An arginine on an exposed loop, followed by a pair of glycines, was the most distinctive residue of this site on the Ig-like domain-containing protein from Epibacterium ulvae. The binder was a 121-residue nanobody, numbered here sequentially along its chain, as is the target. All structures were computational predictions and all effects were judged at the modelled interface, with nothing measured.

Target sequence: MKKLFLATVLVISSVAAAQSETYRCKFHDPGRYNTIPKEVLVKVAPNNAGAEVVDPILLSERQAPKAARFVDNNSKLLRVRWRVDGATFRGGAKSDMDFSMVYRKARNRASITLTIANFDNTDSGTGHCVLE

Starting nanobody: QVQLQESGGGLVQAGGSLRLSCAASGRTSSITIMGWFRQAPGKEREFVAAINWRRGGTNYADSVKGRFTISRDNAKNTVYLQMNSLKPEDTAVYYCAAAGDLRPGGDYDYWGQGTQVTVSS

In silico complex, binder last:
Amino acid sequence: MKKLFLATVLVISSVAAAQSETYRCKFHDPGRYNTIPKEVLVKVAPNNAGAEVVDPILLSERQAPKAARFVDNNSKLLRVRWRVDGATFRGGAKSDMDFSMVYRKARNRASITLTIANFDNTDSGTGHCVLE
Amino acid sequence: QVQLQESGGGLVQAGGSLRLSCAASGRTSSITIMGWFRQAPGKEREFVAAINWRRGGTNYADSVKGRFTISRDNAKNTVYLQMNSLKPEDTAVYYCAAAGDLRPGGDYDYWGQGTQVTVSS
């Protein structure tokens, strides 16, 4: 008599907690108006659920980390937008700074643009990122 | 170098108006932004208004929005501050300033000598 014990292989589906990705992006040119940060850190939650940003301006304004207003992270691109609220410019002028960054993963090319509210200015720069 | 010369200060009753002028000379092609600041006795110098030299975008302190207007005459290298509905709290020395960039923090690069505005009750 053969007793067939079906060994239930308990597949422990360790649902590996999907991990955040952290991008460190460096920009070489401060832009026309000297407003582009040298470095931006972006921590992206799994499944585009959100992102947090750190930059030197956010740090000096005590707003870091900042929740991104937009994130789209896929195999080709990382897009992220964030705002520094009431940033202090030269002489104590205050305005919101709206940043938009696109990182093109295949070429390791990041582009950053800045709009300064009330001044109707744009500034821009380019750089690269490292996934940490 | 850039030199800045203010004019148009004086004594005015509350509710009145004044127009300040700031003429820029020297290497004015290096200017990105010009602005007005004020300092009342015993207080820190504070931002009033600024204008982008090339694009014309403006910025105002909350305390002056709707009452003050900054404008520019590119041909004359001159910035104006139209001050309406003046209050005693607007009493200060008003300074014109100019800067070569918009970087966060720091002071403007060039400053005028100041013009007194006094608003009486």

In the starting model, the nanobody's CDR3 surrounded that arginine, target R90, and reached target Y33 and N34 on another loop. CDR2 lay along target N118 to N121, CDR1 touched target Y33 and F119, and framework F37 and F47 covered target G91 to A93. Each variant was made from, and compared with, the best design up to that point, called the parent sequence. All substitutions were in the nanobody.

A99→P caused a large predicted loss. This alanine at the base of CDR3 had packed against target R90, and with proline the complex could no longer be modelled with confidence. Proline removes the backbone NH and restricts the chain, which may have disturbed how the loop emerged from the framework.

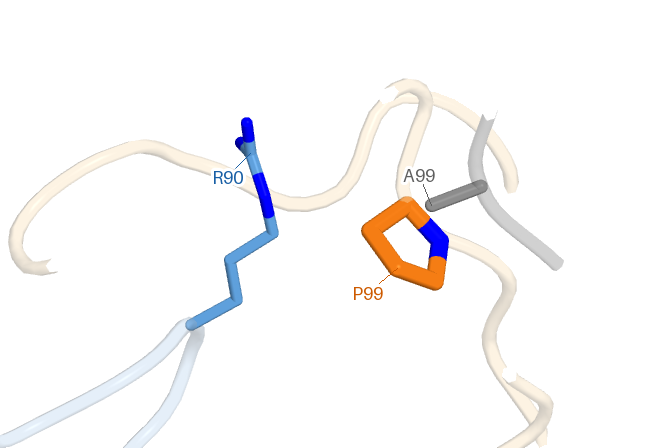
A99→P near target R90, with the old side chain in gray, the new one in orange and the target in blue. Dashes in these pictures mark polar contacts in a single prediction; the text follows the consensus of the predictions, so the two can differ.

With P104→T, predicted affinity increased. The CDR3 proline had rested on target I57 and M97, whereas threonine lay against the strand residues T88 and F89. Elsewhere, nanobody L102 picked up target F119, and nanobody R55 lost its hydrogen bond to the backbone of target D120. A less constrained loop may have settled differently against the hydrophobic surface. This variant became the parent sequence.

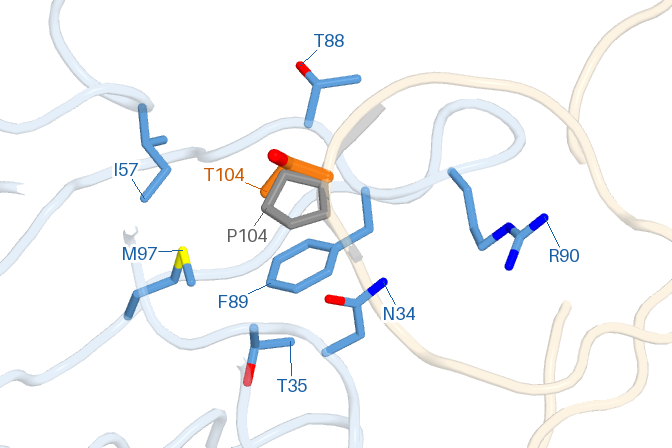
P104→T among target N34, T35, I57, T88, F89, R90 and M97.

D101→N + R103→L underperformed badly in silico. Nanobody D101 had formed a salt bridge with target R90, hydrogen-bonded to N34 and packed on Y33 and N34. Nanobody R103 had lain against N34 and R90, sharing a backbone hydrogen bond with the latter despite their like charges. Leucine would remove that repulsion, but asparagine would give up the salt bridge. No reliable binding mode emerged, and the two effects could not be separated.

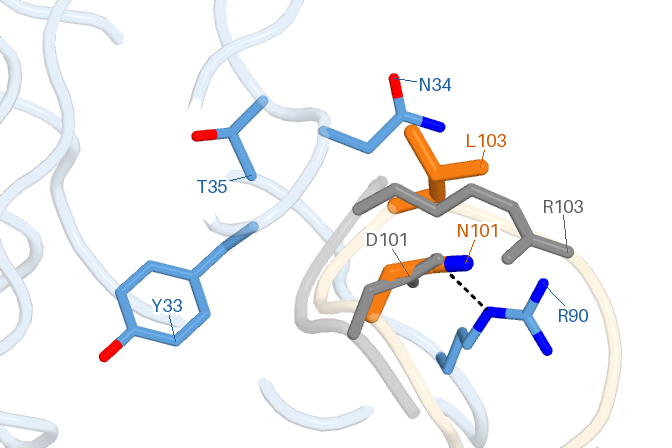
D101→N + R103→L beside target Y33, N34, T35 and R90.

D109→W was predicted to be very harmful. This CDR3 aspartate had also been salt-bridged to target R90, and the tryptophan variant had no dependable docked position. Lost charge pairing was a likely cause, though the bulk of the indole ring could have contributed.

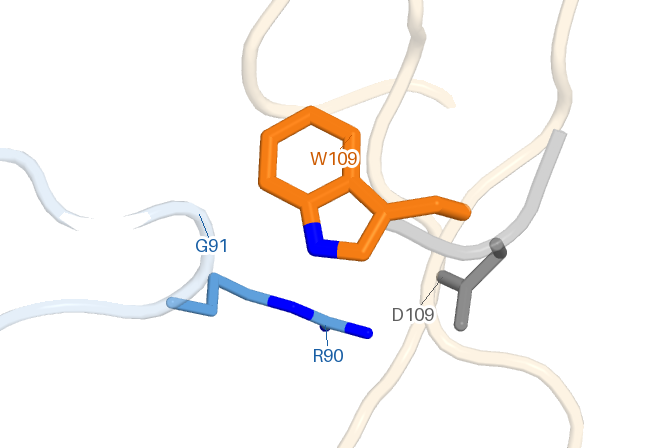
D109→W, laid onto the earlier design's pose, with target R90 and G91.

Under A99→L, the modelled interface deteriorated sharply, leaving the nanobody's placement uncertain. Leucine kept a normal backbone and the nonpolar character of alanine, so the result suggested that there was little room beyond a methyl group where this position met target R90.

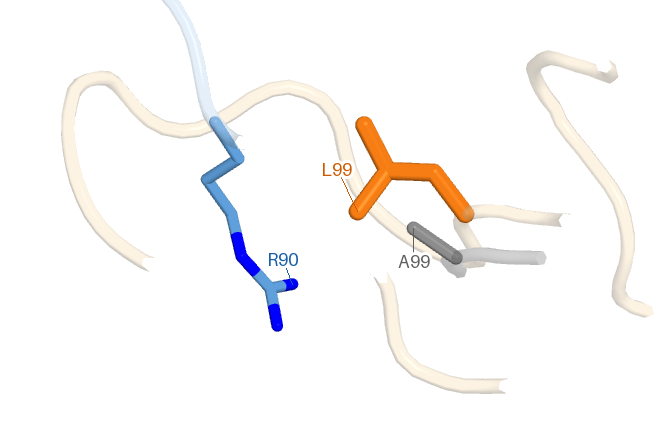
A99→L next to target R90.

Predicted affinity decreased with D107→S. Both aspartate and serine at this CDR3 position hydrogen-bonded to target R90 through their backbone, so the contacts did not explain the loss. The carboxylate may have helped at longer range, by adding negative charge near the arginine.

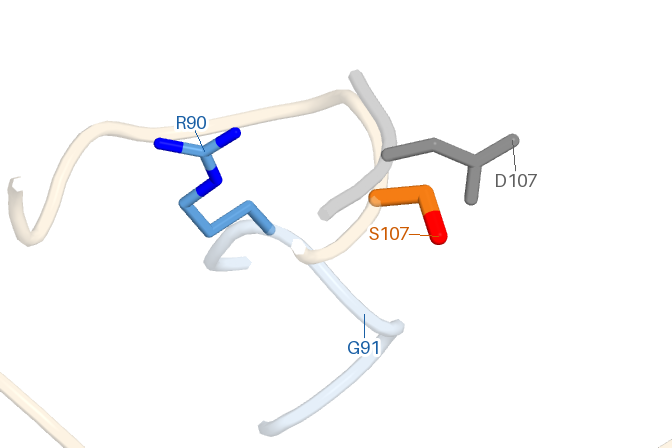
D107→S with target R90 and G91.

G57→I brought a steep predicted loss. The CDR2 glycine had only grazed target N118, F119 and D120, yet the isoleucine variant could not be docked convincingly. A branched side chain may have crowded that target loop or disfavored a backbone shape that glycine allowed.

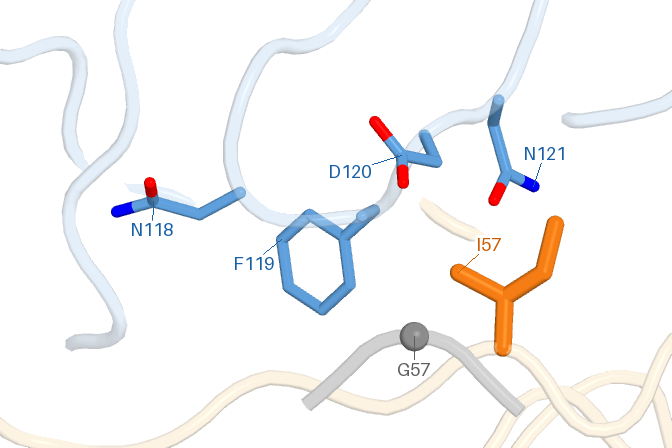
Nanobody G57→I alongside target N118, F119, D120 and N121.

D101→T fell far short of the parent sequence in silico and yielded no trustworthy complex. Threonine could in principle still hydrogen-bond to target N34, but it could not replace the salt bridge to R90. As a lone substitution, it showed that position 101 mattered in its own right.

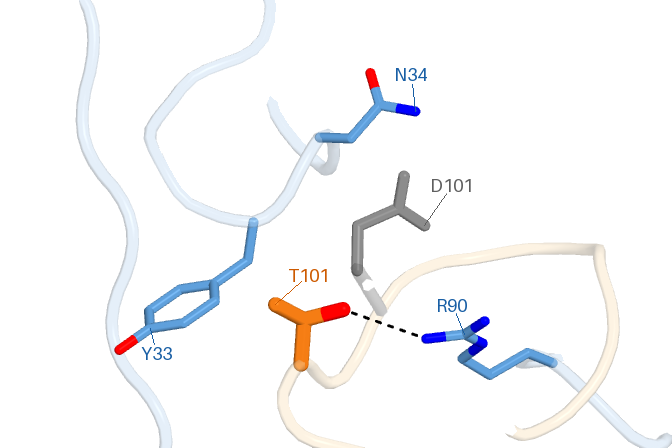
D101→T facing target Y33, N34 and R90.

For G106→L, the prediction was strongly unfavorable. Nanobody G106 had made a backbone-to-backbone hydrogen bond with target G91, and the leucine variant lacked a well-defined bound arrangement. Such a close approach of the main chains probably depended on the small size or conformational freedom of glycine.

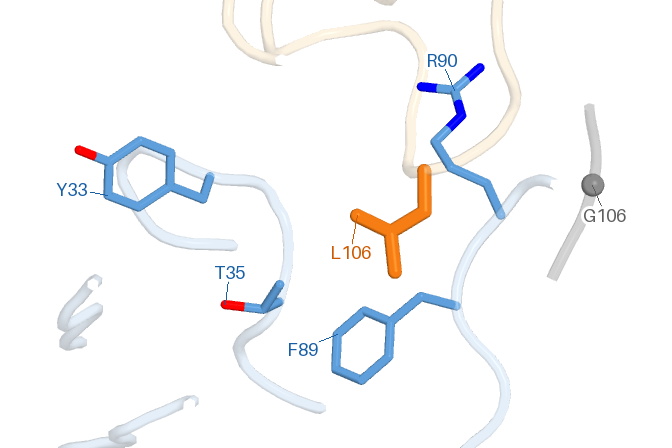
G106→L, laid onto the earlier design's pose, with target Y33, T35, F89 and R90.

G106→P was likewise predicted to do severe harm, and the model lost its certainty about where the nanobody sat. Proline is smaller than leucine but much more rigid than glycine, and it has no NH to donate. Both results fitted the idea that CDR3 needed glycine here to meet target G91.

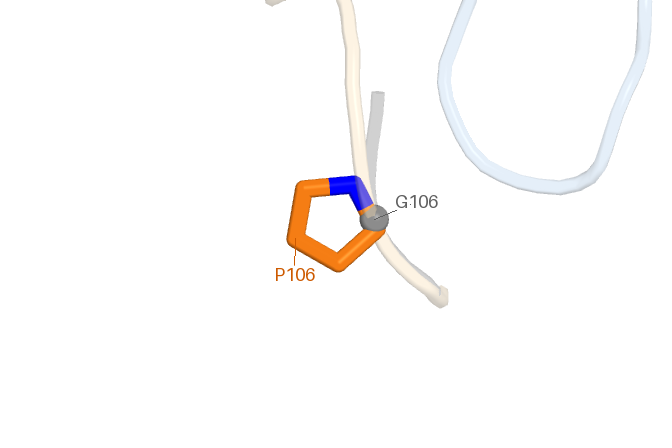
G106→P, with no target residue close enough to be drawn.

D101→P sharply lowered predicted affinity, with no credible complex to inspect. Like threonine, proline removed the carboxylate that had engaged target R90 and N34. It also stiffened the chain just before nanobody L102, whose backbone had been hydrogen-bonded to target Y33.

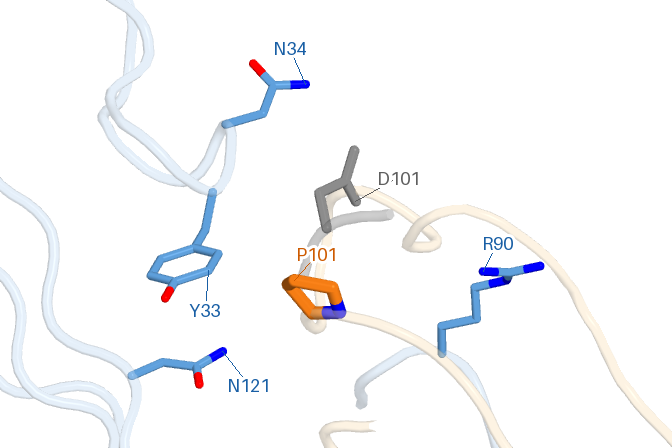
D101→P near target Y33, N34, R90 and N121.

A99→D produced a major predicted loss and an unresolved binding mode. An acid beside target R90 might seem complementary, but the alanine had made a packing contact there, and nanobody D101 and D109 already paired with the charge. Proline, leucine and aspartate are all larger than alanine, so limited space was the simplest shared explanation.

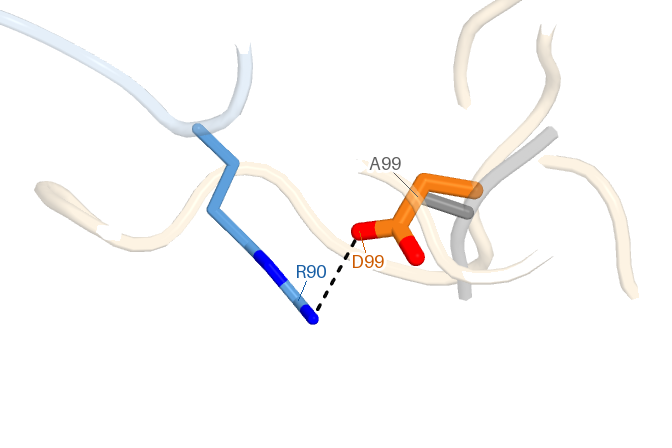
A99→D beside target R90.

The modelled interface improved with T32→I. Both residues at this CDR1 position packed on target Y33, but isoleucine replaced a hydroxyl with more hydrocarbon, which plausibly suited the aromatic ring better. Nanobody T104 also gained contact with target I57. The substitution joined P104→T in the parent sequence.

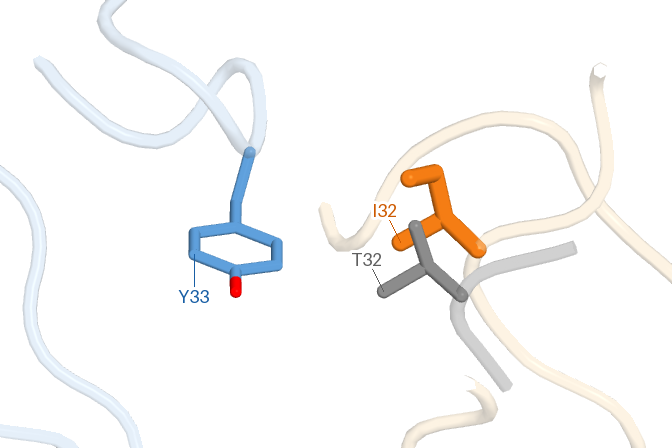
T32→I against target Y33.

G56→N + T104→P outperformed the parent sequence in silico. In CDR2, G56 had made no consistent contact, whereas N56 formed a backbone-to-backbone hydrogen bond with target D120. Asparagine tolerates many of the turn conformations that glycine does, and may have steadied this one. In CDR3, T104 had by then been touching target I57, T88, F89 and M97; the restored proline kept I57 and M97 and exchanged the others for T35.

Nanobody I33, N52 and R55 gained packing on target F89, F119 and D120, respectively, while nanobody N59 lost its packing on N118 and F119, and Y108 drew away from G91. Since threonine had earlier beaten proline, N56 was a tempting explanation, but it was never tested alone and the background had changed. Both substitutions were carried forward.

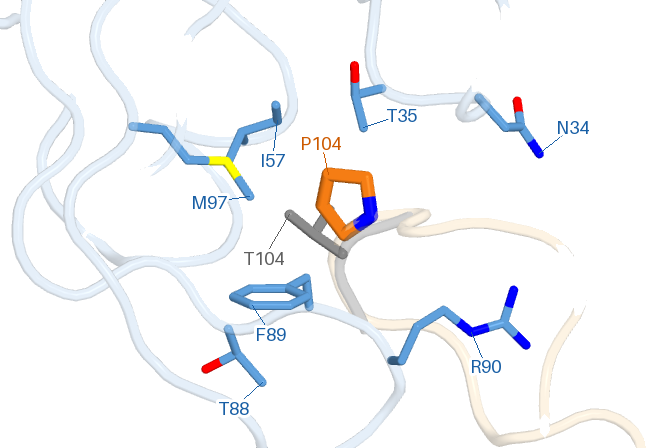
T104→P among target N34, T35, I57, T88, F89, R90 and M97.

N56→V + L102→R was predicted to weaken binding greatly. Nanobody N56 had supplied the backbone bond to target D120. Nanobody L102 had been nestled among target Y33, F89, I116, F119 and N121, with its backbone bonded to Y33. The variant gave no convincing complex. Arginine would bring a charge into a largely hydrophobic pocket and valine could strain the CDR2 turn, so either might have been responsible.

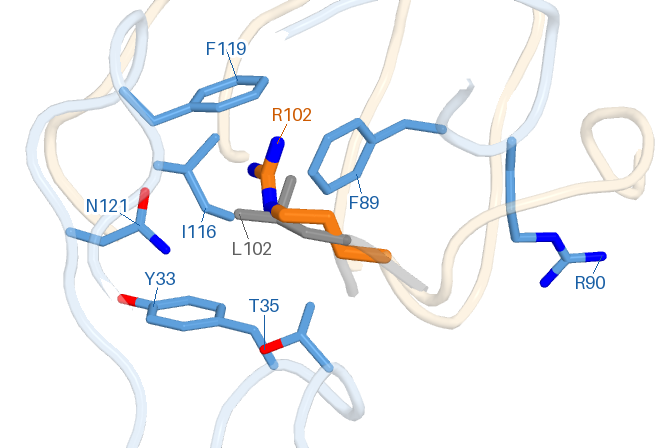
L102→R with target Y33, T35, F89, R90, I116, F119 and N121.

With D101→N + G106→N, the modelled interface deteriorated drastically and the nanobody could not be placed reliably. The pair neutralized a salt-bridge partner of target R90 and added a side chain where glycine had bonded to target G91. Both positions had been sensitive to other single substitutions, but neither asparagine was tested by itself.

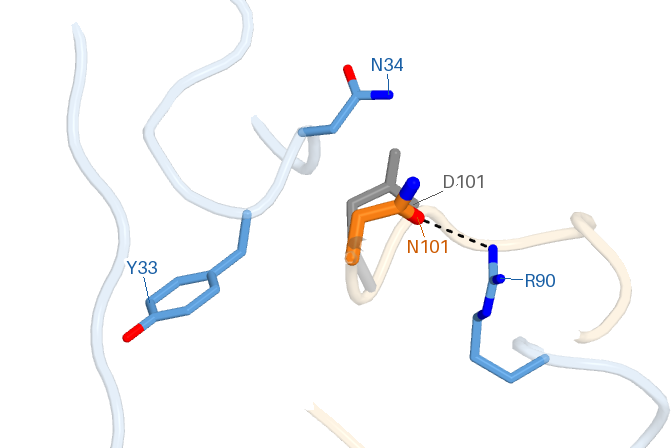
D101→N beside target Y33, N34 and R90.

The best design overall was the one obtained with G56→N + T104→P. With proline back at 104, it differed from the start only by T32→I + G56→N. It far outperformed the starting nanobody in silico, and its interface was predicted with confidence.

Final nanobody: QVQLQESGGGLVQAGGSLRLSCAASGRTSSIIIMGWFRQAPGKEREFVAAINWRRNGTNYADSVKGRFTISRDNAKNTVYLQMNSLKPEDTAVYYCAAAGDLRPGGDYDYWGQGTQVTVSS

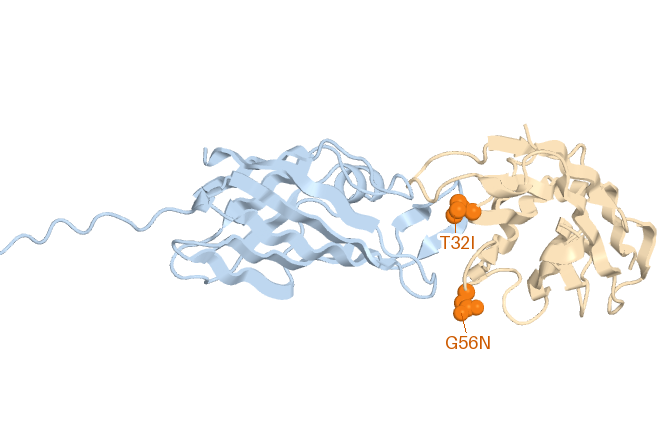
The whole final complex, with the target in pale blue, the nanobody in pale orange and the side chains that differ from the start as orange spheres.

Taken together, the predictions favored a binder built around target R90, with aspartates at nanobody 101 and 109 for salt bridges and a small alanine at 99 for packing. Aspartate was also preferred to serine at 107. The backbones of nanobody R103, G105, G106 and D107 hydrogen-bonded along target T88 to G91, and glycine was favored at 106, as it was at 57 in CDR2.

Around this polar core, the favored model offered hydrophobic side chains: isoleucine at nanobody 32 on target Y33, I33 on F89 and F119, L102 in the pocket lined by Y33, F89, I116 and F119, and framework phenylalanines over G91 to A93. Position 104 accepted proline or threonine near target I57 and M97. In CDR2, N52 hydrogen-bonded to target N121, and N56 and N59 to the backbones of D120 and K94. The predictions argued against removing the acids near R90, enlarging positions 57, 99 or 106 and, more tentatively, placing a charge at 102.